The target is an acyl carrier protein from Salinisphaera.

Target sequence: MNEQLRSVIADALDLEPAEVTPELTRGSDAVAWDSMGHLRLITAVEETFDIRLSMDEIEGITTAAELDGCVTTHTANK

Starting nanobody, numbered sequentially along the chain: EVQLQESGGGLVQAGGSLRLSCAASGRTSDIDSMGWFRQAPGKEREFVAEIIPPDDKTYYADSVKGRFTISRDNAKNTVYLQMNSLKPEDTAVYYCAADPIEHYDELYWGQGTQVTVSS

Structure prediction before any mutation:
Amino acid sequence: MNEQLRSVIADALDLEPAEVTPELTRGSDAVAWDSMGHLRLITAVEETFDIRLSMDEIEGITTAAELDGCVTTHTANK
Amino acid sequence: EVQLQESGGGLVQAGGSLRLSCAASGRTSDIDSMGWFRQAPGKEREFVAEIIPPDDKTYYADSVKGRFTISRDNAKNTVYLQMNSLKPEDTAVYYCAADPIEHYDELYWGQGTQVTVSS
């Protein structure tokens, strides 16, 4: 997982970086990745990586691994 | 059912300030946190700020840190966004949002208030 992305996720969800695993899942009881937190995270990712996610991507991302994949794809296309 | 009503938008010159208000009504006991988003023409809606009770933990988008301040009035179910040092790139419709206690539900949204920053 991209280390810069790990840091962005940690800050946006108020987690320690070590708590950001690829299996970290939106809406799980273990983390505050709720609807507001998701949109906060997406904005932070778009700002940090200077990328723009589509609405389909935003709605479809449910795990940190999936978000990492989207970031990788979008930054490779730059 | 929760209703959100924004106010305080308008036209302001760059470097100026505005204060947005958002009053929540209805079943306000269903609300966990409140925040602000904005949407510029031709862009997707983006996060601006959030305040989470009871500790009033705040989050800000990097683009507004140091210039905008979110706050709330506990007694009135109202949140505020104090916007200072406004820039033309802050021009957008600003939406109030409320996150329900049941985190899998969609957010509650206001109708939006236009903020226009001219040079």

Every structure and binding outcome described here was computed, and none was measured.

Once E50→W/Y59→T was introduced into the starting design, the predicted interaction weakened. In CDR2, E50 had lain against the target's M36 and formed a salt bridge with its R40, while Y59 rested on the same arginine. Tryptophan cannot supply the negative charge, and threonine has much less reach than tyrosine, so R40 probably lost both partners. The variant could not be placed reliably on the target, and the starting sequence remained the working design.

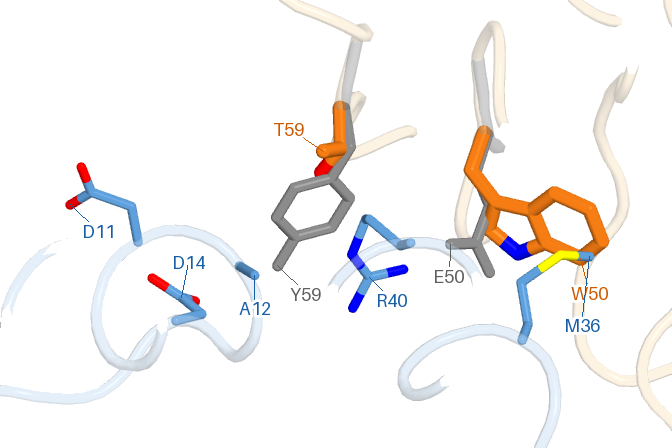
E50→W/Y59→T laid onto the earlier pose near the target's D14, M36 and R40, with old side chains gray, new ones orange and target residues blue. Each close-up shows one of several predicted models, with close polar atoms joined by dashes; the text counts only contacts that most of the models share.

The S33→F/E50→W/L107→I variant fell far short of the working design in predicted binding. S33 in CDR1 had only grazed the target's M36, whereas L107 in CDR3 sat against both S35 and M36. With no dependable pose to inspect, crowding of the methionine by two new aromatic rings is one plausible cause, and the missing E50 charge is another.

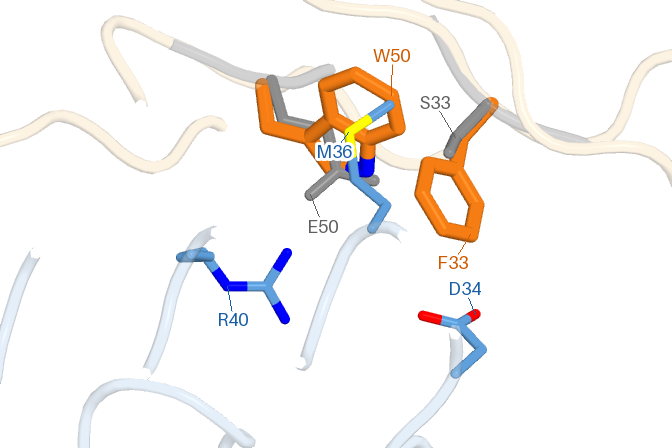
E50→W and S33→F laid onto the earlier pose near the target's D34, M36 and R40.

With S33→A/E50→Y/H103→Y, the binder was predicted to bind much more weakly, and its placement was uncertain. H103 in CDR3 had touched the target's D34 and hydrogen bonded to S35 through its backbone, which a larger ring might have displaced. The substitution at 33 was mild this time, but position 50 again lost the carboxylate that paired with the target's R40.

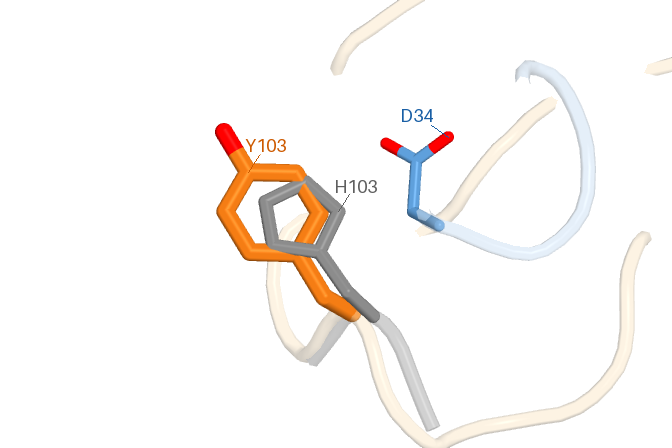
H103→Y laid onto the earlier pose beside the target's D34.

The CDR3 substitutions A97→M/A98→V/L107→Y gave what was probably a far worse binder, with no settled pose. Both alanines had been at the edge of contact with the target's M36, and L107 lay directly against it. All three replacements added bulk, suggesting that the space around this methionine was easily overfilled.

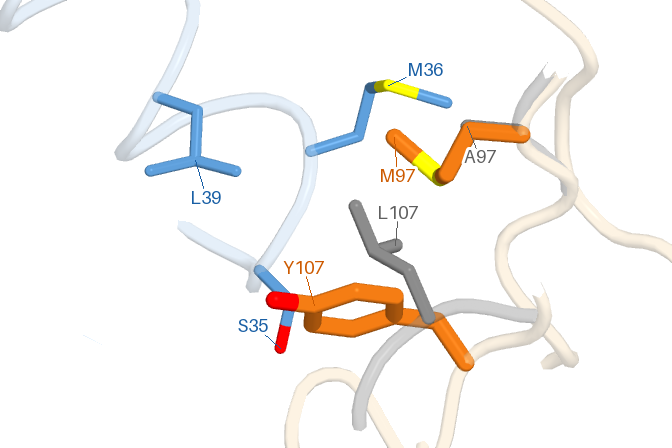
L107→Y and A97→M laid onto the earlier pose near the target's S35, M36 and L39.

In the predictions, D99→L/I101→D appeared to boost binding, and this variant became the working design. D99 in CDR3 had touched the target's M36 while holding a negative charge close to its D34. Leucine packed against both, offering the methionine a nonpolar neighbor without repelling the aspartate. The binder's D32 also ceased to sit near the target's D34. Position 101 made no consistent contact before or after, so leucine is the likelier source of the gain, although it was not tested alone.

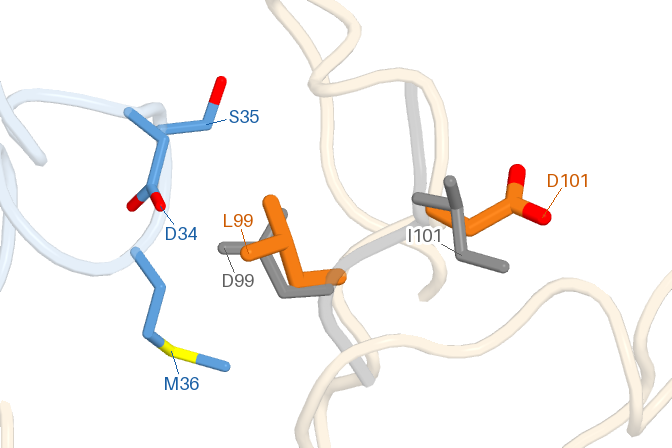
D99→L/I101→D with the target's D34, S35 and M36.

Once Y104→A/L107→F was introduced, the modelled interaction weakened sharply and no reliable pose emerged. In the working design, Y104 hydrogen bonded to the target's S35 through its backbone. Alanine could in principle keep that bond, though the loop might shift. Phenylalanine preserved the hydrophobic character of L107, but a flat, rigid ring may have fitted poorly against the target's S35 and M36.

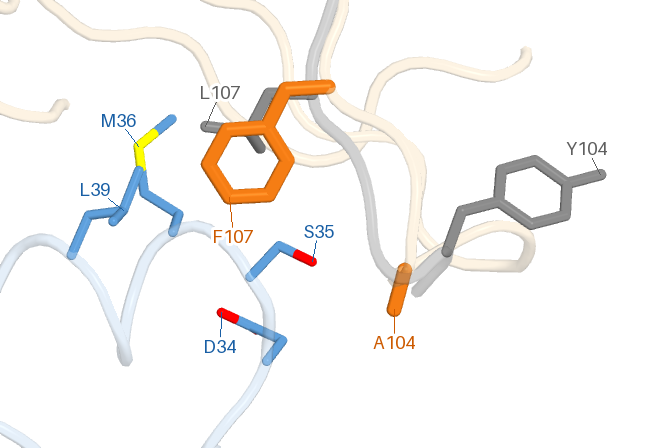
L107→F and Y104→A laid onto the earlier pose near the target's D34, S35, M36 and L39.

The D56→G/P100→L variant underperformed the working design in predicted binding. Neither position, in CDR2 and CDR3 respectively, held a lasting contact with the target before or after, so contacts do not explain the loss. Adding a glycine and removing a proline both tend to free the backbone, which may have loosened the loops.

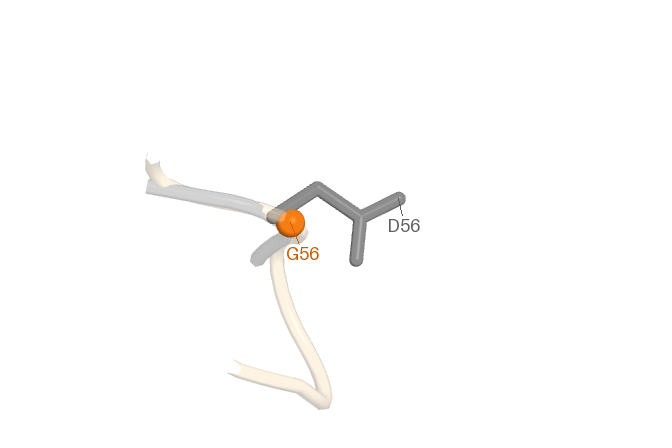
D56→G, with no target residue close enough to be drawn.

With L99→D/L107→I, the binder was expected to bind far more weakly, and it could not be positioned with confidence. The first substitution restored the negative charge at the position next to the target's D34. The second moved a side-chain branch closer to the backbone, changing the shape presented to the target's S35 and M36. Both leucines that had flanked the methionine were therefore gone.

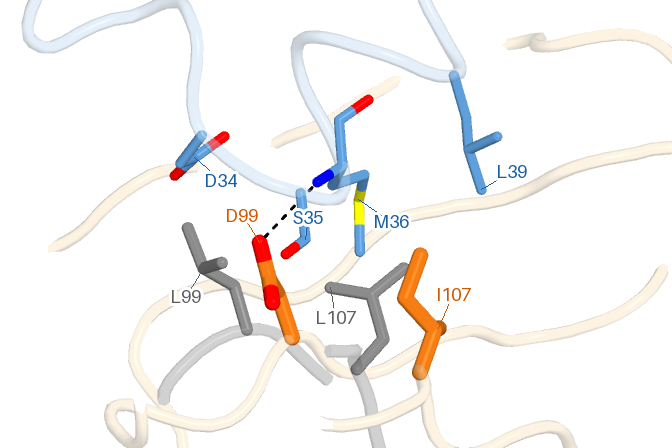
L99→D/L107→I with the target's D34, S35, M36 and L39.

E50→I/A97→V/L99→I probably made a much poorer binder, again without a trustworthy pose. All three positions bordered the target's M36, and all received hydrophobic residues that branch near the backbone. Hydrophobicity alone was evidently not enough. The new shapes may have fitted badly, and isoleucine at 50 could not form the salt bridge to the target's R40.

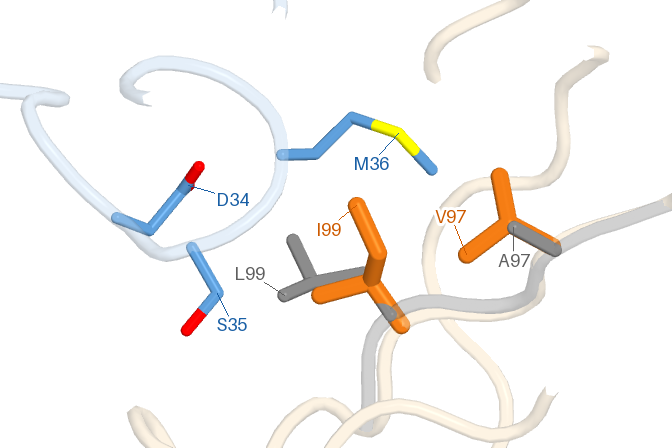
L99→I and A97→V laid onto the earlier pose near the target's D34, S35 and M36.

As modelled, D32→K/P53→R/H103→P appeared to improve binding, and all three substitutions were carried forward. D32 in CDR1 had no persistent contact by this stage, but lysine formed a salt bridge with the target's D34. Positions 53 and 103 had no stable contact on either side of the change.

The neighboring contacts also rearranged. The binder's Y104 and E106 gave up backbone hydrogen bonds to the target's S35, while D105 gained packing against D34 and a hydrogen bond to the S35 backbone. The binder's K57 settled against the target's D14. The new charge pair is the most direct explanation, though proline may have helped by reshaping CDR3.

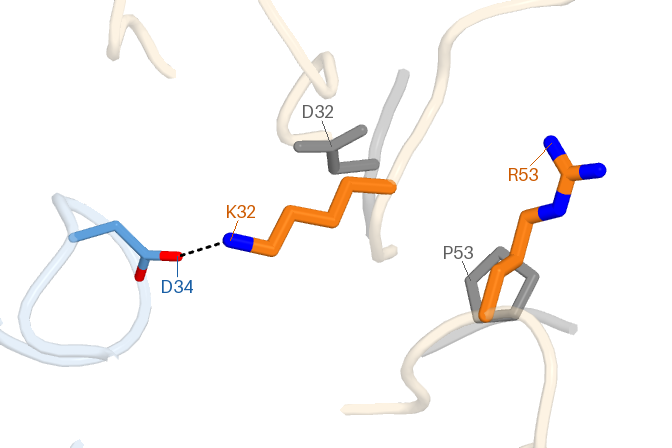
D32→K and P53→R with the target's D34.

Once G35→L/Y59→V/L99→T was introduced, the computed interaction became far weaker and the pose uncertain. The binder's G35 in CDR1 had just brushed the target's M36, so a leucine there may have taken space the methionine needed. Valine at 59 and threonine at 99 meanwhile offered less surface than the residues that had covered the target's R40 and its D34 and M36, respectively.

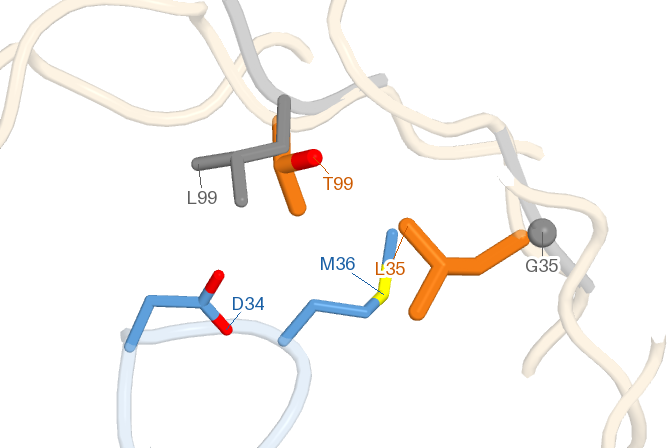
L99→T and G35→L laid onto the earlier pose near the target's D34 and M36.

The K57→R/L99→R variant was predicted to trail the working design by a wide margin, with no convincing pose. K57 in CDR2 had rested on the target's D14, and arginine conserved its charge. Arginine at 99 might seem a good match for the target's D34, but that position also touched M36. A long, charged side chain probably suited the methionine poorly, and it could have approached the target's positive R40.

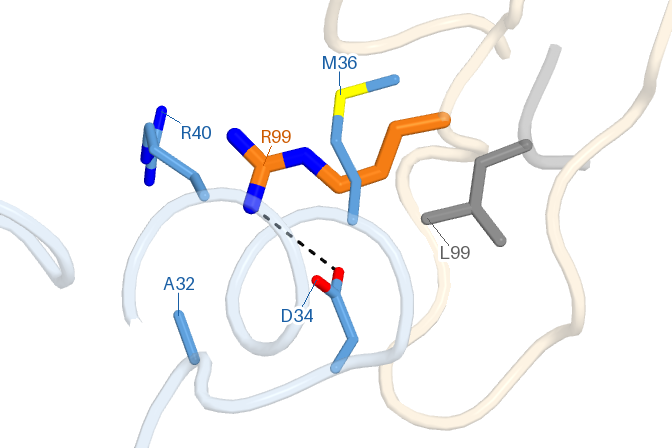
L99→R with the target's A32, D34, M36 and R40.

With E50→Y/K57→I/D105→V, the binder was predicted to bind much less strongly and had no well-defined placement. D105 in CDR3 had packed against the target's D34 and S35, hydrogen bonding to the serine through both backbone and side chain. Valine has no side-chain acceptor for such bonds. The other substitutions removed charges facing the target's R40 and D14, so the loss could have arisen at any of three sites.

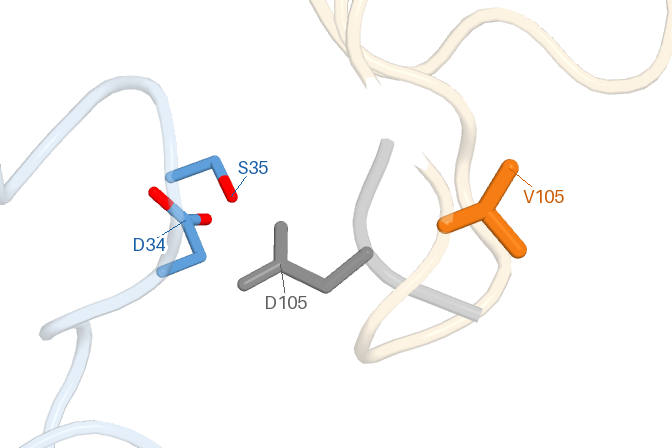
D105→V laid onto the earlier pose near the target's D34 and S35.

K32→H/L107→Y likewise specified two replacements at contact positions, and probably gave a far weaker binder whose pose remained unresolved. Histidine is shorter than lysine and mostly uncharged at neutral pH, making it a poor substitute in the salt bridge to the target's D34. Tyrosine again put a large ring where leucine had fitted against the target's S35 and M36.

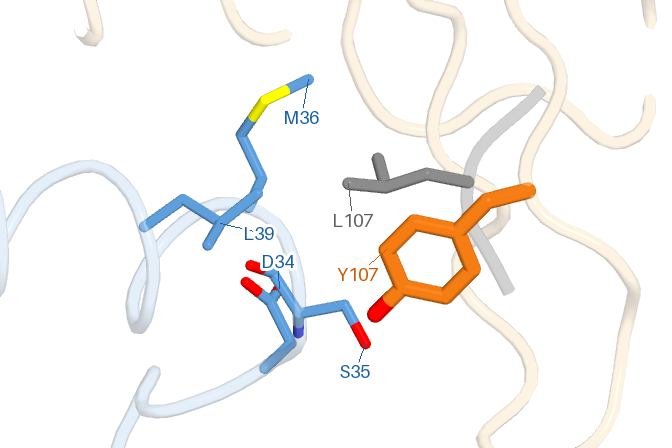
L107→Y laid onto the earlier pose near the target's D34, S35, M36 and L39.

According to the predictions, P54→S/E102→D/Y104→L appeared to strengthen binding, and the variant became the working design. Position 54 in CDR2 and positions 102 and 104 in CDR3 had no sustained target contact with either set of residues. Contacts therefore do not account for the gain. An indirect effect on loop shape is possible, but it cannot be assigned to any one substitution.

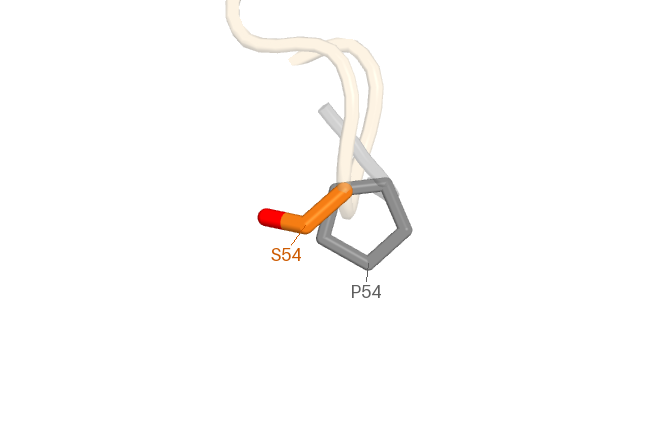
P54→S, with no target residue near enough to be drawn.

Once Y59→I/L107→W was introduced, predicted binding dropped steeply and no credible pose was found. Isoleucine lacks the aromatic face that tyrosine could lay against the target's R40. Tryptophan was the largest residue tried at 107, and it may have been too big for the space beside the target's S35 and M36.

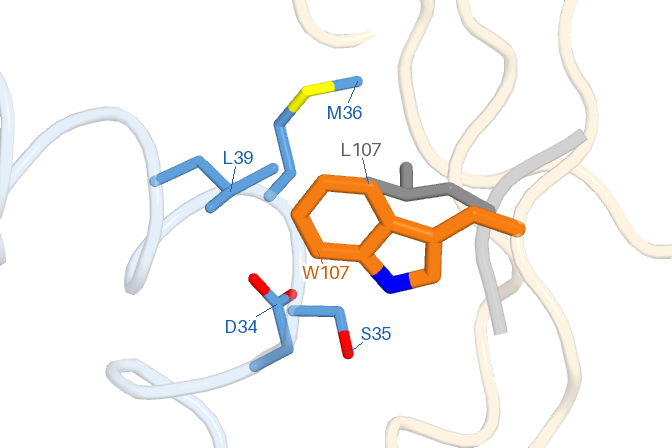
L107→W laid onto the earlier pose near the target's D34, S35, M36 and L39.

The Y59→A/D105→E/L107→M variant's modelled binding lagged far behind that of the working design, and its placement was unreliable. Alanine removed most of the side chain that had met the target's R40. The other two substitutions were conservative, but glutamate's extra carbon could have misplaced the hydrogen bonds to the target's S35, and unbranched methionine may not have reproduced leucine's fit against its M36.

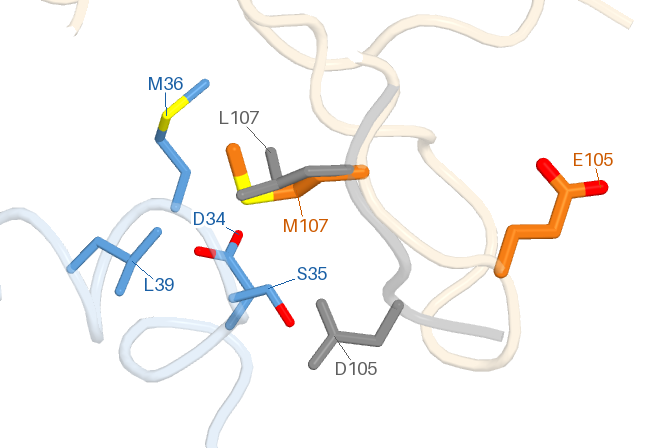
L107→M and D105→E laid onto the earlier pose near the target's D34, S35, M36 and L39.

With D102→E/P103→D, the binder was expected to bind more weakly than the working design. Neither CDR3 position engaged the target consistently before or after, yet nearby D105 lost its packing on the target's D34 and two of its hydrogen bonds to S35. The binder's E106 regained a backbone hydrogen bond to that serine. This partly reversed the rearrangement seen when P103 arrived, suggesting that proline helped hold D105 in place, although position 103 was never changed alone.

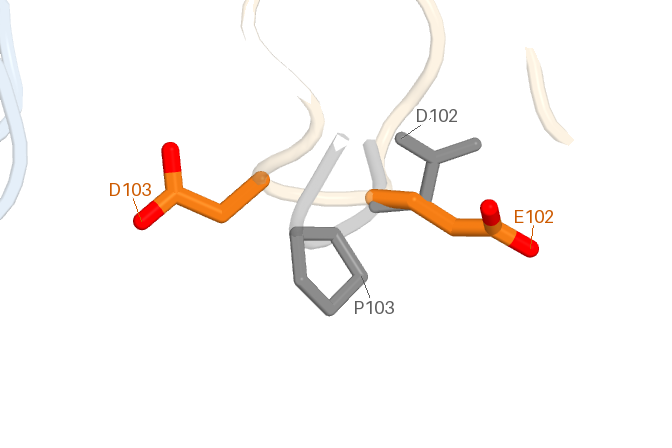
D102→E/P103→D, with no target residue close enough to be drawn.

The best design overall carried D32→K/P53→R/P54→S/D99→L/I101→D/E102→D/H103→P/Y104→L. It was predicted to bind far better than the starting nanobody, with a confidently modelled interface.

Final sequence: EVQLQESGGGLVQAGGSLRLSCAASGRTSDIKSMGWFRQAPGKEREFVAEIIRSDDKTYYADSVKGRFTISRDNAKNTVYLQMNSLKPEDTAVYYCAALPDDPLDELYWGQGTQVTVSS

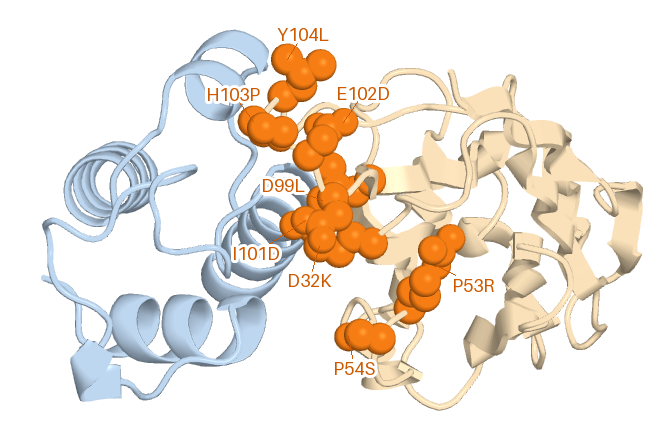
The whole final complex, with the target pale blue, the binder pale orange and the side chains that differ from the start as orange spheres.

The predictions favor a binder that fits closely around the target's M36 and meets the polar residues on either side of it. The methionine was enclosed by the binder's F37, E50, L99 and L107, and leucine was the preferred residue at both CDR3 positions. The target's D34 was best served by a positive lysine at 32 and an uncharged neighbor at 99. Its S35 called for a short hydrogen-bond acceptor, D105, probably positioned with help from P103. Its R40 was matched by an acid at 50 and an aromatic ring at 59, while K57 lay against its D14.

The framework supplied the rest, with F37 and W109 on the target's L39, F47 on its R40 and T43, and D62 and S63 hydrogen bonding to its E47. None of these was varied, and the cost of having the binder's acidic E46 and D62 near that glutamate remains untested.

Because substitutions always came in groups, these preferences are inferences. Every variant that replaced E50, Y59, D105 or L107 was predicted to bind worse, as was every one that replaced L99 once it was present. The predictions argue against adding bulk at binder positions 33, 35, 97, 98 and 107 around the target's M36, placing either charge at 99, or removing the partners of the target's D34, S35 and R40.